The target is a bulb-type lectin domain-containing protein from Epidendroideae.

Target sequence: MASFFSSSSSATILLLLTLGLTTSYLSTLAAANNRLNTGESLHAFESLSYGQYVLLLRKHCLLFFENGNTEIWKVEGEGLFCTLTMQSDGNLVMHEGTDPNGKVVWASNTYQPNPTNDYYLLVTNQVAIYDGQNNAIWVNGNKVVR

Starting minibinder sequence: LAGYSPEERRRILAKDRAYRRSFEEFGRRHGIDIPDSPSMSDDEFLDRAARALARNPEFRALLEQVRAELQ

Here is the predicted structure of the unmutated complex.
């Protein structure tokens, strides 16, 4: 016991280990999983969730939004593996494969003529696309009518 | 299945098995029961596992790792 406290190298190593573990833990706890920002993507098996509400990108290019066991909205695309990207032009696009420039399988068709690059997809009790001023432009598969 | 070359099929199946192994390990490590049987297809297992794990905050990080390893 006494020899442990006589070495500053041991205390330094212990401090670095605990600091590293604490930092990783805090980063994990701070992560929100209900939002997809401009330039971010969901890949196969990934999801956004809010309580019981889940937007899940399934294998075979199936994109399902559900509240527990109740389906709210879906896309049934064609393919094996798809990627869903929140684009800087305000369009939400599902491409085949991992290439965001690949074959388009589905799109929300919400591109904006004067894009602000601050669009985000958010899951709450609905799945919606918002612009940078937090105005909904698309909800549960439907463009928002002005 | 149909319309894929033998090489493409091997890559698809290898990818499915890699995801399945990772999901099984993750579920076991987190105490999350994912129904499984010898007759369950990889597709069926992967779908059930993704639903069961969807709300676990560490699952997305696992998927990023697996995807990176398969590239």
């Amino acid at each position: 016991m006494a020899s442990f406290f006589s070495s500053s190298s041991s205390a330094t190593i212990l401090l670095l280990l605990t600091l590293g573990l604490t930092t990783s833990y805090l980063s994990t706890l701070a992560a929100a999983n209900n939002r997809l920002n401009t330039g971010e993507s969901l890949h196969a098996f990934e999801s956004l969730s809010y309580g019981q509400y889940v937007l899940l990108l399934r294998k075979h290019c199936l994109l399902f939004f559900e509240n527990g066991n109740t389906e709210i909205w879906k896309v049934e695309g064609e393919g094996l593996f798809c990627t869903l990207t929140m684009q800087s032009d305000g369009n939400l696009v599902m491409h085949e494969g991992t290439d965001p420039n690949g074959k388009v399988v589905w799109a929300s068709n919400t591109y904006q003529p004067n894009p602000t690059n601050d669009y985000y997809l958010l899951v709450t009790n609905q799945v919606a696309i918002y612009d940078g001023q937090n105005n909904a432009i698309w909800v549960n598969g439907n463009k928002v009518v002005r | 299945l149909a319309g894929y070359s033998p090489e493409e099929r091997r890559r698809i199946l290898a990818k499915d098995r890699a995801y399945r192994r990772s999901f099984e390990e993750f579920g076991r490590r987190h105490g999350i029961d994912i129904p499984d049987s010898p007759s369950m297809s990889d597709d069926e297992f992967l779908d059930r596992a993704a639903r069961a794990l969807a709300r676990n905050p560490e699952f997305r990080a696992l998927l990023e790792q697996v995807r990176a390893e398969l590239q």

All structures and binding effects here are computed predictions, and experiments might show something different.

What does p.Tyr4Gln do in the binder's opening loop? Predicted affinity falls, so the starting sequence remains the working design. Tyr4 rests against target Leu80, whereas glutamine hardly reaches it. A broad aromatic ring probably covers this hydrophobic side chain better than a flexible amide can.

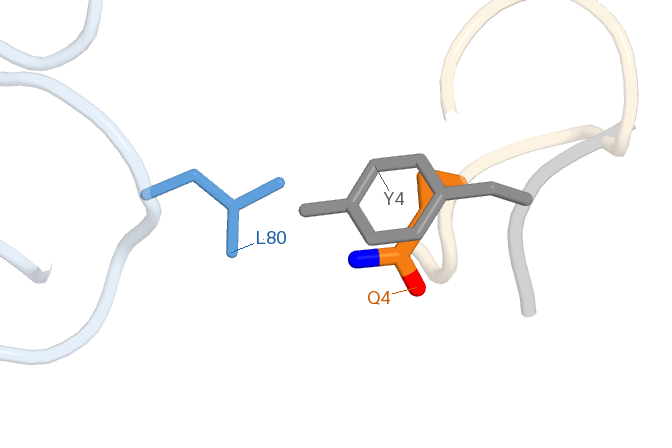
The p.Tyr4Gln swap near target Leu80, with the old side chain gray, the new one orange and target residues blue. Dashes in these pictures mark polar contacts in a single prediction; some don't hold up in repeat predictions, and the text doesn't count them.

How does p.Tyr19Lys fare in the binder's first helix? It ranks worse. Tyr19 lies against target Phe45 and Phe81, but with lysine the binder shifts, and the new side chain hydrogen-bonds to the backbone of target Gly20. Binder Phe23 and Leu63 also lose touch with Phe45, suggesting that the tyrosine helps hold a larger hydrophobic cluster in place.

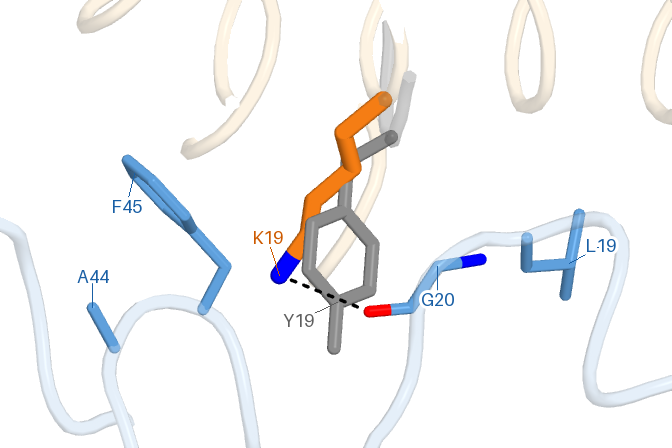
The p.Tyr19Lys swap with target Leu19, Gly20 and Phe45, the old binder overlaid on the new pose.

What about p.Tyr19Phe at the same position? This swap is expected to reduce affinity greatly. Only the hydroxyl is removed, yet no reliable binding arrangement emerges. Tyrosine's contacts with the target's rings do not explain why so similar a residue fares worse than lysine.

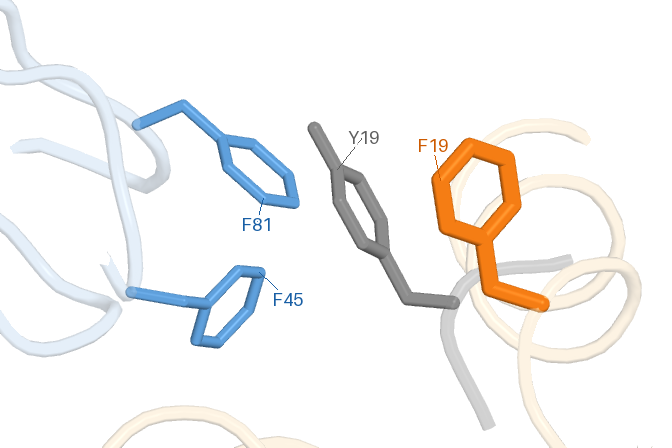
The p.Tyr19Phe variant placed on the earlier pose, with target Phe45 and Phe81.

In the binder's second helix, what follows from p.Asp47Glu? Predicted affinity falls. Both acids form a salt bridge with target Arg58, and glutamate also leans against it. The longer side chain may be more costly to hold still, but the contacts alone do not account for the decline.

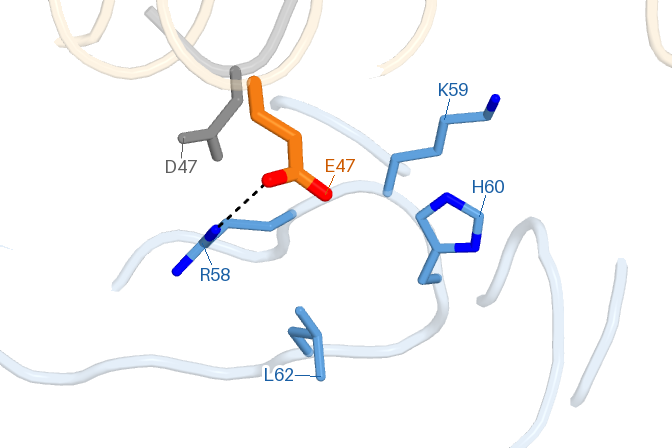
The p.Asp47Glu swap with target Arg58, Lys59, His60 and Leu62.

How does the binder respond to p.Leu63Pro in its third helix? It ranks far worse. Leu63 sits against target Phe45 and Glu46, while proline keeps no lasting contact and the binder moves. Proline lacks the backbone hydrogen that a helix relies on, so distortion may compound the loss of leucine's fit.

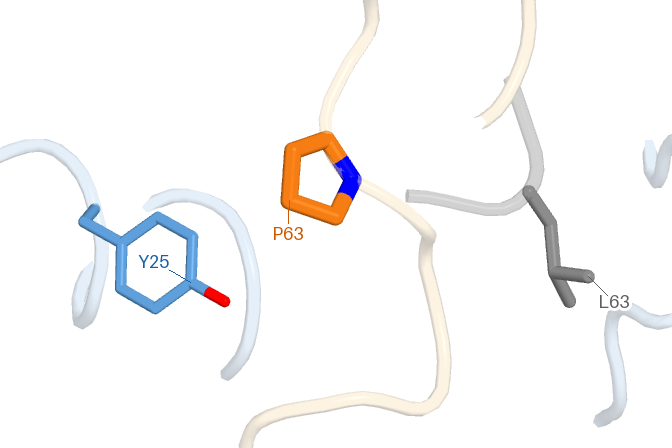
The p.Leu63Pro swap with target Tyr25, the old binder overlaid on the new pose.

What is the effect of p.Asp43Ala in the second helix? It is expected to reduce affinity. Binder Asp43 makes a salt bridge with target Lys59 and a hydrogen bond to target His60. Alanine still touches Lys59 but can form neither polar interaction, which likely explains the setback.

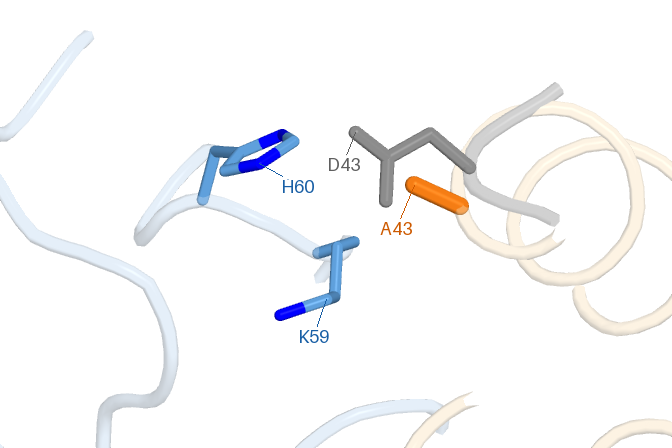
The p.Asp43Ala swap beside target Lys59 and His60.

Where does p.Asp47Pro, one turn along that helix, rank? Far worse than the working design. The acid that pairs with target Arg58 is gone, and the binder cannot be placed with confidence. Both the missing charge and a disturbed helix could contribute.

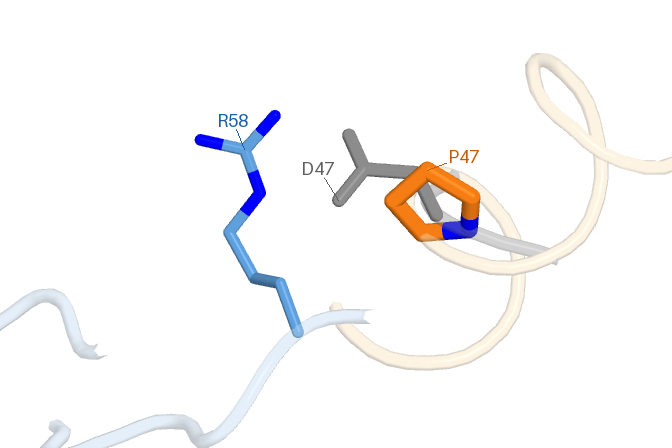
The p.Asp47Pro variant placed on the earlier pose, with target Arg58.

What happens with p.Ala54Leu, in the loop after the second helix? Predicted affinity falls sharply. Binder Ala54 hydrogen-bonds through its backbone to target Ser47, and the leucine variant has no dependable bound structure. A backbone that approaches so closely may leave little room for a larger side chain.

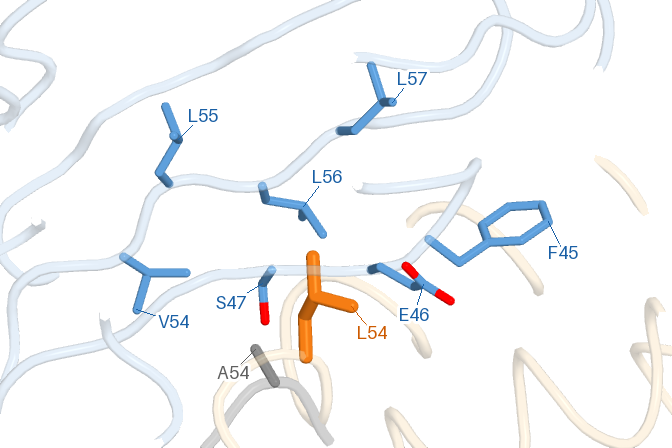
The p.Ala54Leu variant placed on the earlier pose, with target residues including Ser47, Val54 and Leu56.

Back in the third helix, how does p.Leu63Tyr compare? This step ranks far worse. Leucine's packing against target Phe45 and Glu46 gives way to an uncertain placement of the whole binder. Tyrosine is longer, flatter and polar at its tip, and perhaps cannot fit the same space.

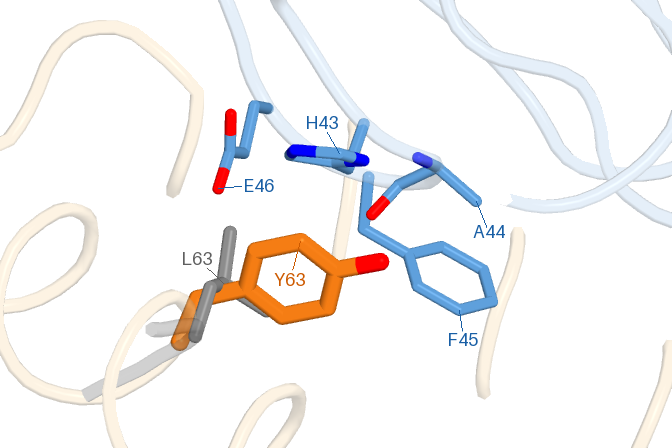
The p.Leu63Tyr variant placed on the earlier pose, with target His43, Ala44, Phe45 and Glu46.

What does p.Arg55Phe do in the loop between the second and third helices? It is expected to enhance affinity, and it enters the working design. Arginine lies against target Val54, while phenylalanine settles against target Ser49. These strand residues are uncharged, so a flat, neutral ring plausibly suits them better than a charged side chain.

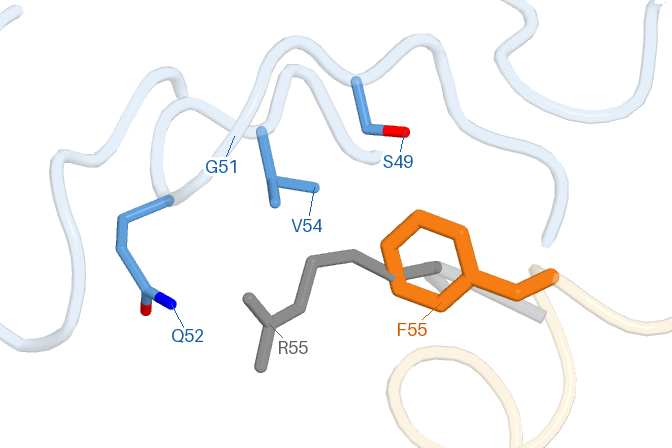
The p.Arg55Phe swap with target Ser49, Gly51, Gln52 and Val54.

With binder Phe55 in place, what comes of p.Phe59Ile in the third helix? Predicted affinity falls steeply. Binder Phe59 only grazes target Phe45, yet isoleucine leaves no trustworthy model of the complex. Direct contact explains little here, though the ring may support the binder's own fold.

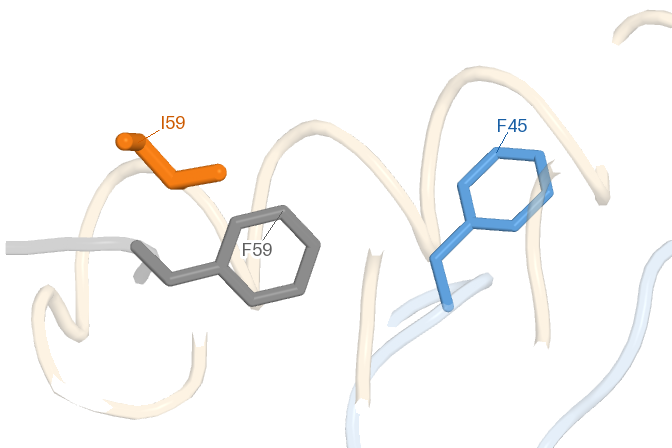
The p.Phe59Ile variant placed on the earlier pose, with target Phe45.

How does p.Asp47Glu fare now that the working design carries Phe55? It again ranks worse. Aspartate and glutamate each touch target Arg58 and form a salt bridge with it, so the contacts offer no clear cause. The same result in two backgrounds suggests that length matters as well as charge.

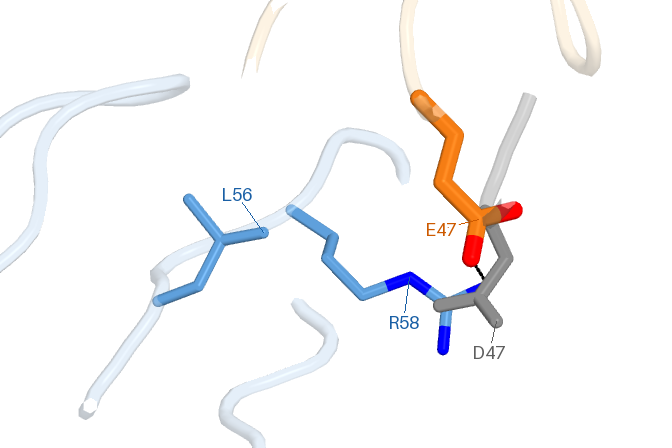
The p.Asp47Glu swap beside target Leu56 and Arg58.

What changes with p.Arg60Gln in the third helix? Predicted affinity rises, and the swap is kept. Arginine touches target Glu46 and hydrogen-bonds to the backbone of target Ser47, while glutamine bonds to both the backbone and the side chain of Ser47. Its amide can donate and accept hydrogen bonds, which may seat the neighboring loop better. Binder Ala54 regains its backbone bond to Ser47, and binder Phe55 now reaches target Gln52 and Tyr53, although binder Arg51 loses a salt bridge with target Glu66.

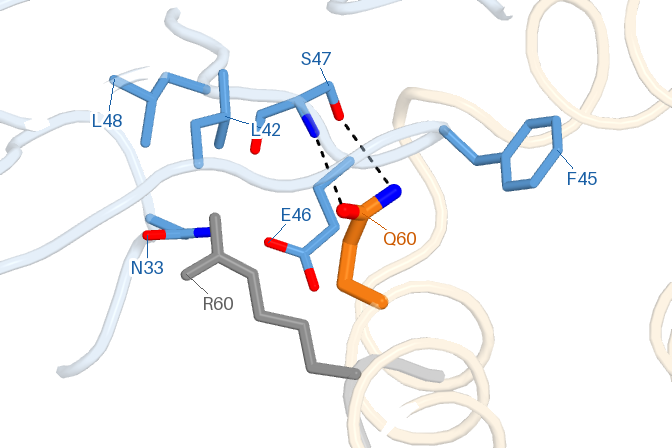
The p.Arg60Gln swap with target residues including Phe45, Glu46 and Ser47.

On this working design, what is the result of p.Leu63Phe? The variant ranks far worse. Where leucine nestles against target Phe45 and Glu46, phenylalanine yields no convincing bound arrangement. Since tyrosine behaves similarly, the ring's size or shape is a likelier problem than a hydroxyl.

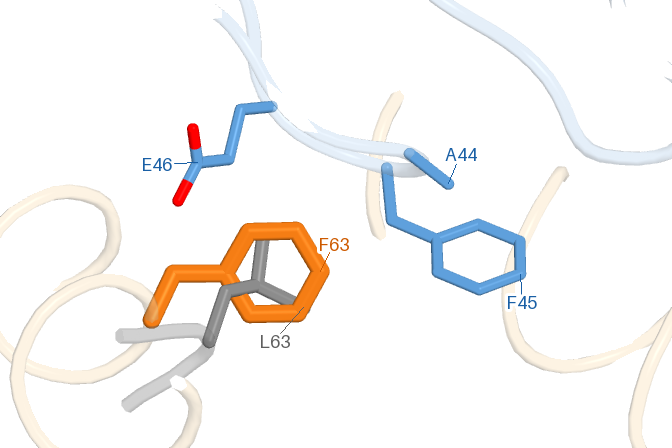
The p.Leu63Phe swap with target Ala44, Phe45 and Glu46.

Farther along the third helix, what does p.Arg67Tyr bring? It is expected to reduce affinity greatly. Binder Arg67 lies along target His43 and forms a salt bridge with target Glu46, whereas the variant's position on the target is unresolved. Tyrosine cannot supply the positive charge, which is a plausible cause.

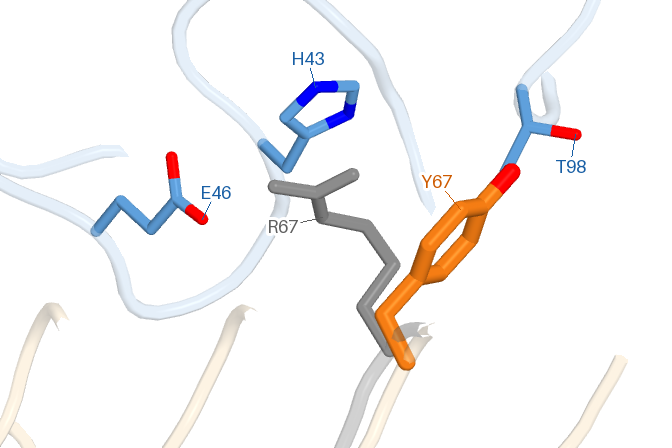
The p.Arg67Tyr variant placed on the earlier pose, with target His43, Glu46 and Thr98.

How does p.Asp43Leu play out in the second helix? Predicted affinity falls a long way. Leucine touches target Lys59 but gives up the salt bridge to it and the hydrogen bond to target His60. The binder shifts, parting its Tyr19 from target Phe45 and its Ala54 from target Ser47. Hydrophobic bulk seems poorly matched to this polar loop of the target.

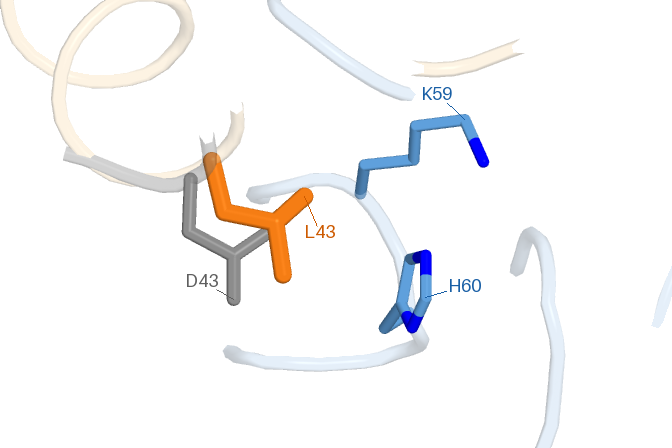
The p.Asp43Leu swap with target Lys59 and His60, the old binder overlaid on the new pose.

And what of a polar residue there, with p.Asp43Gln? This step also ranks far worse. No secure placement is found to replace aspartate's hold on target Lys59 and His60. Alanine, leucine and glutamine all remove the charge, and the larger two fare worst, suggesting that the site favors a short acid.

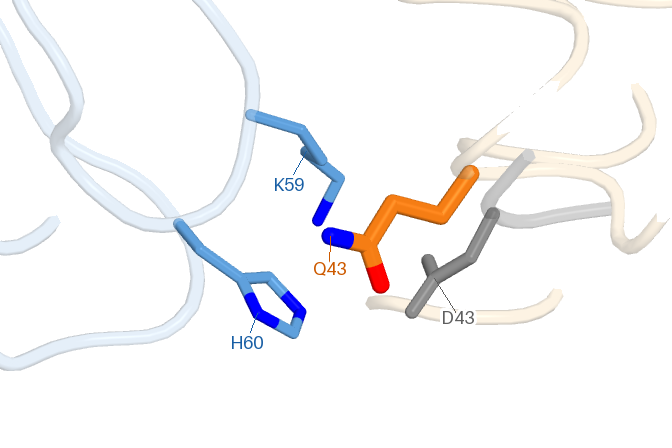
The p.Asp43Gln swap beside target Lys59 and His60.

What does the charge reversal p.Glu64Lys do in the third helix? It ranks better and joins the working design. Both side chains merely brush target Glu46, so no new contact explains the gain. Replacing a negative charge with a positive one near that acid may improve longer-range attraction.

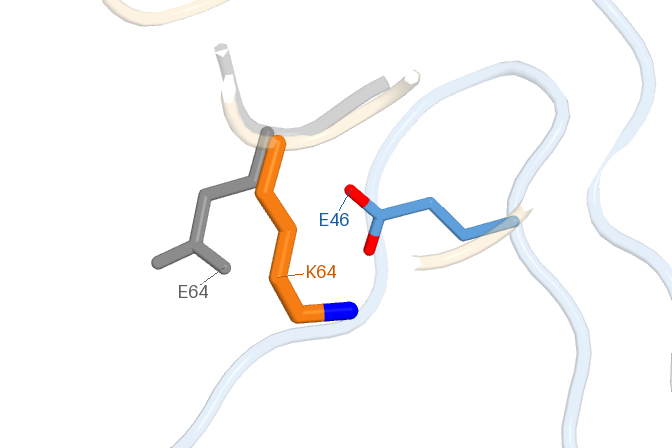
The p.Glu64Lys swap near target Glu46.

The best design overall carries p.Arg55Phe, p.Arg60Gln and p.Glu64Lys. It ranks far better than the start, and its interface is predicted with confidence.

Final sequence: LAGYSPEERRRILAKDRAYRRSFEEFGRRHGIDIPDSPSMSDDEFLDRAARALAFNPEFQALLKQVRAELQ

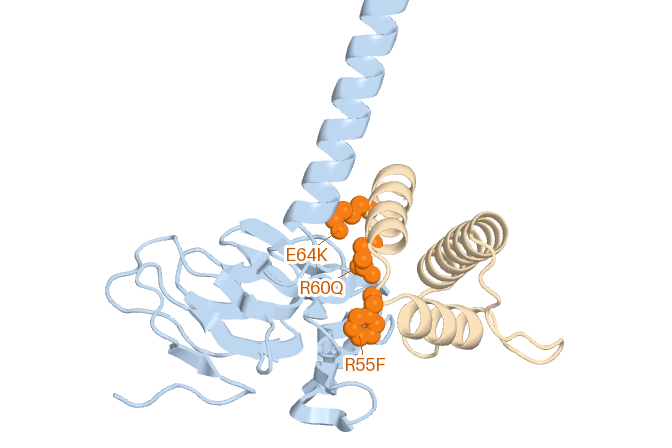
The whole final complex, with the target pale blue, the binder pale orange and side chains that differ from the start as orange spheres.

The predictions favor a binder that surrounds target Phe45 with hydrophobic side chains, here Tyr19, Phe23, Leu46, Ala50 and Leu63. Nearby, binder Tyr4 and Ile12 cover target Leu80, while binder Lys15 and Tyr19 meet target Phe81. Around this patch they favor complementary charges: binder Asp16 and Asp43 for target Lys59, binder Asp47 for target Arg58, and binder Arg67 for target Glu46, with lysine preferred to glutamate at binder position 64. Along the target strands, they favor a small residue at binder position 54, an aromatic ring at 55 and a glutamine at 60 that hydrogen-bonds to target Ser47.

They disfavor proline in the binder's contact helices, removing the charge of Asp43 or Arg67, lengthening Asp47, enlarging Ala54 and putting an aromatic ring in place of Leu63. They also favor keeping binder Tyr4, Tyr19 and Phe59, since even a conservative swap, or one at a residue that scarcely meets the target, can carry a large cost in predicted affinity.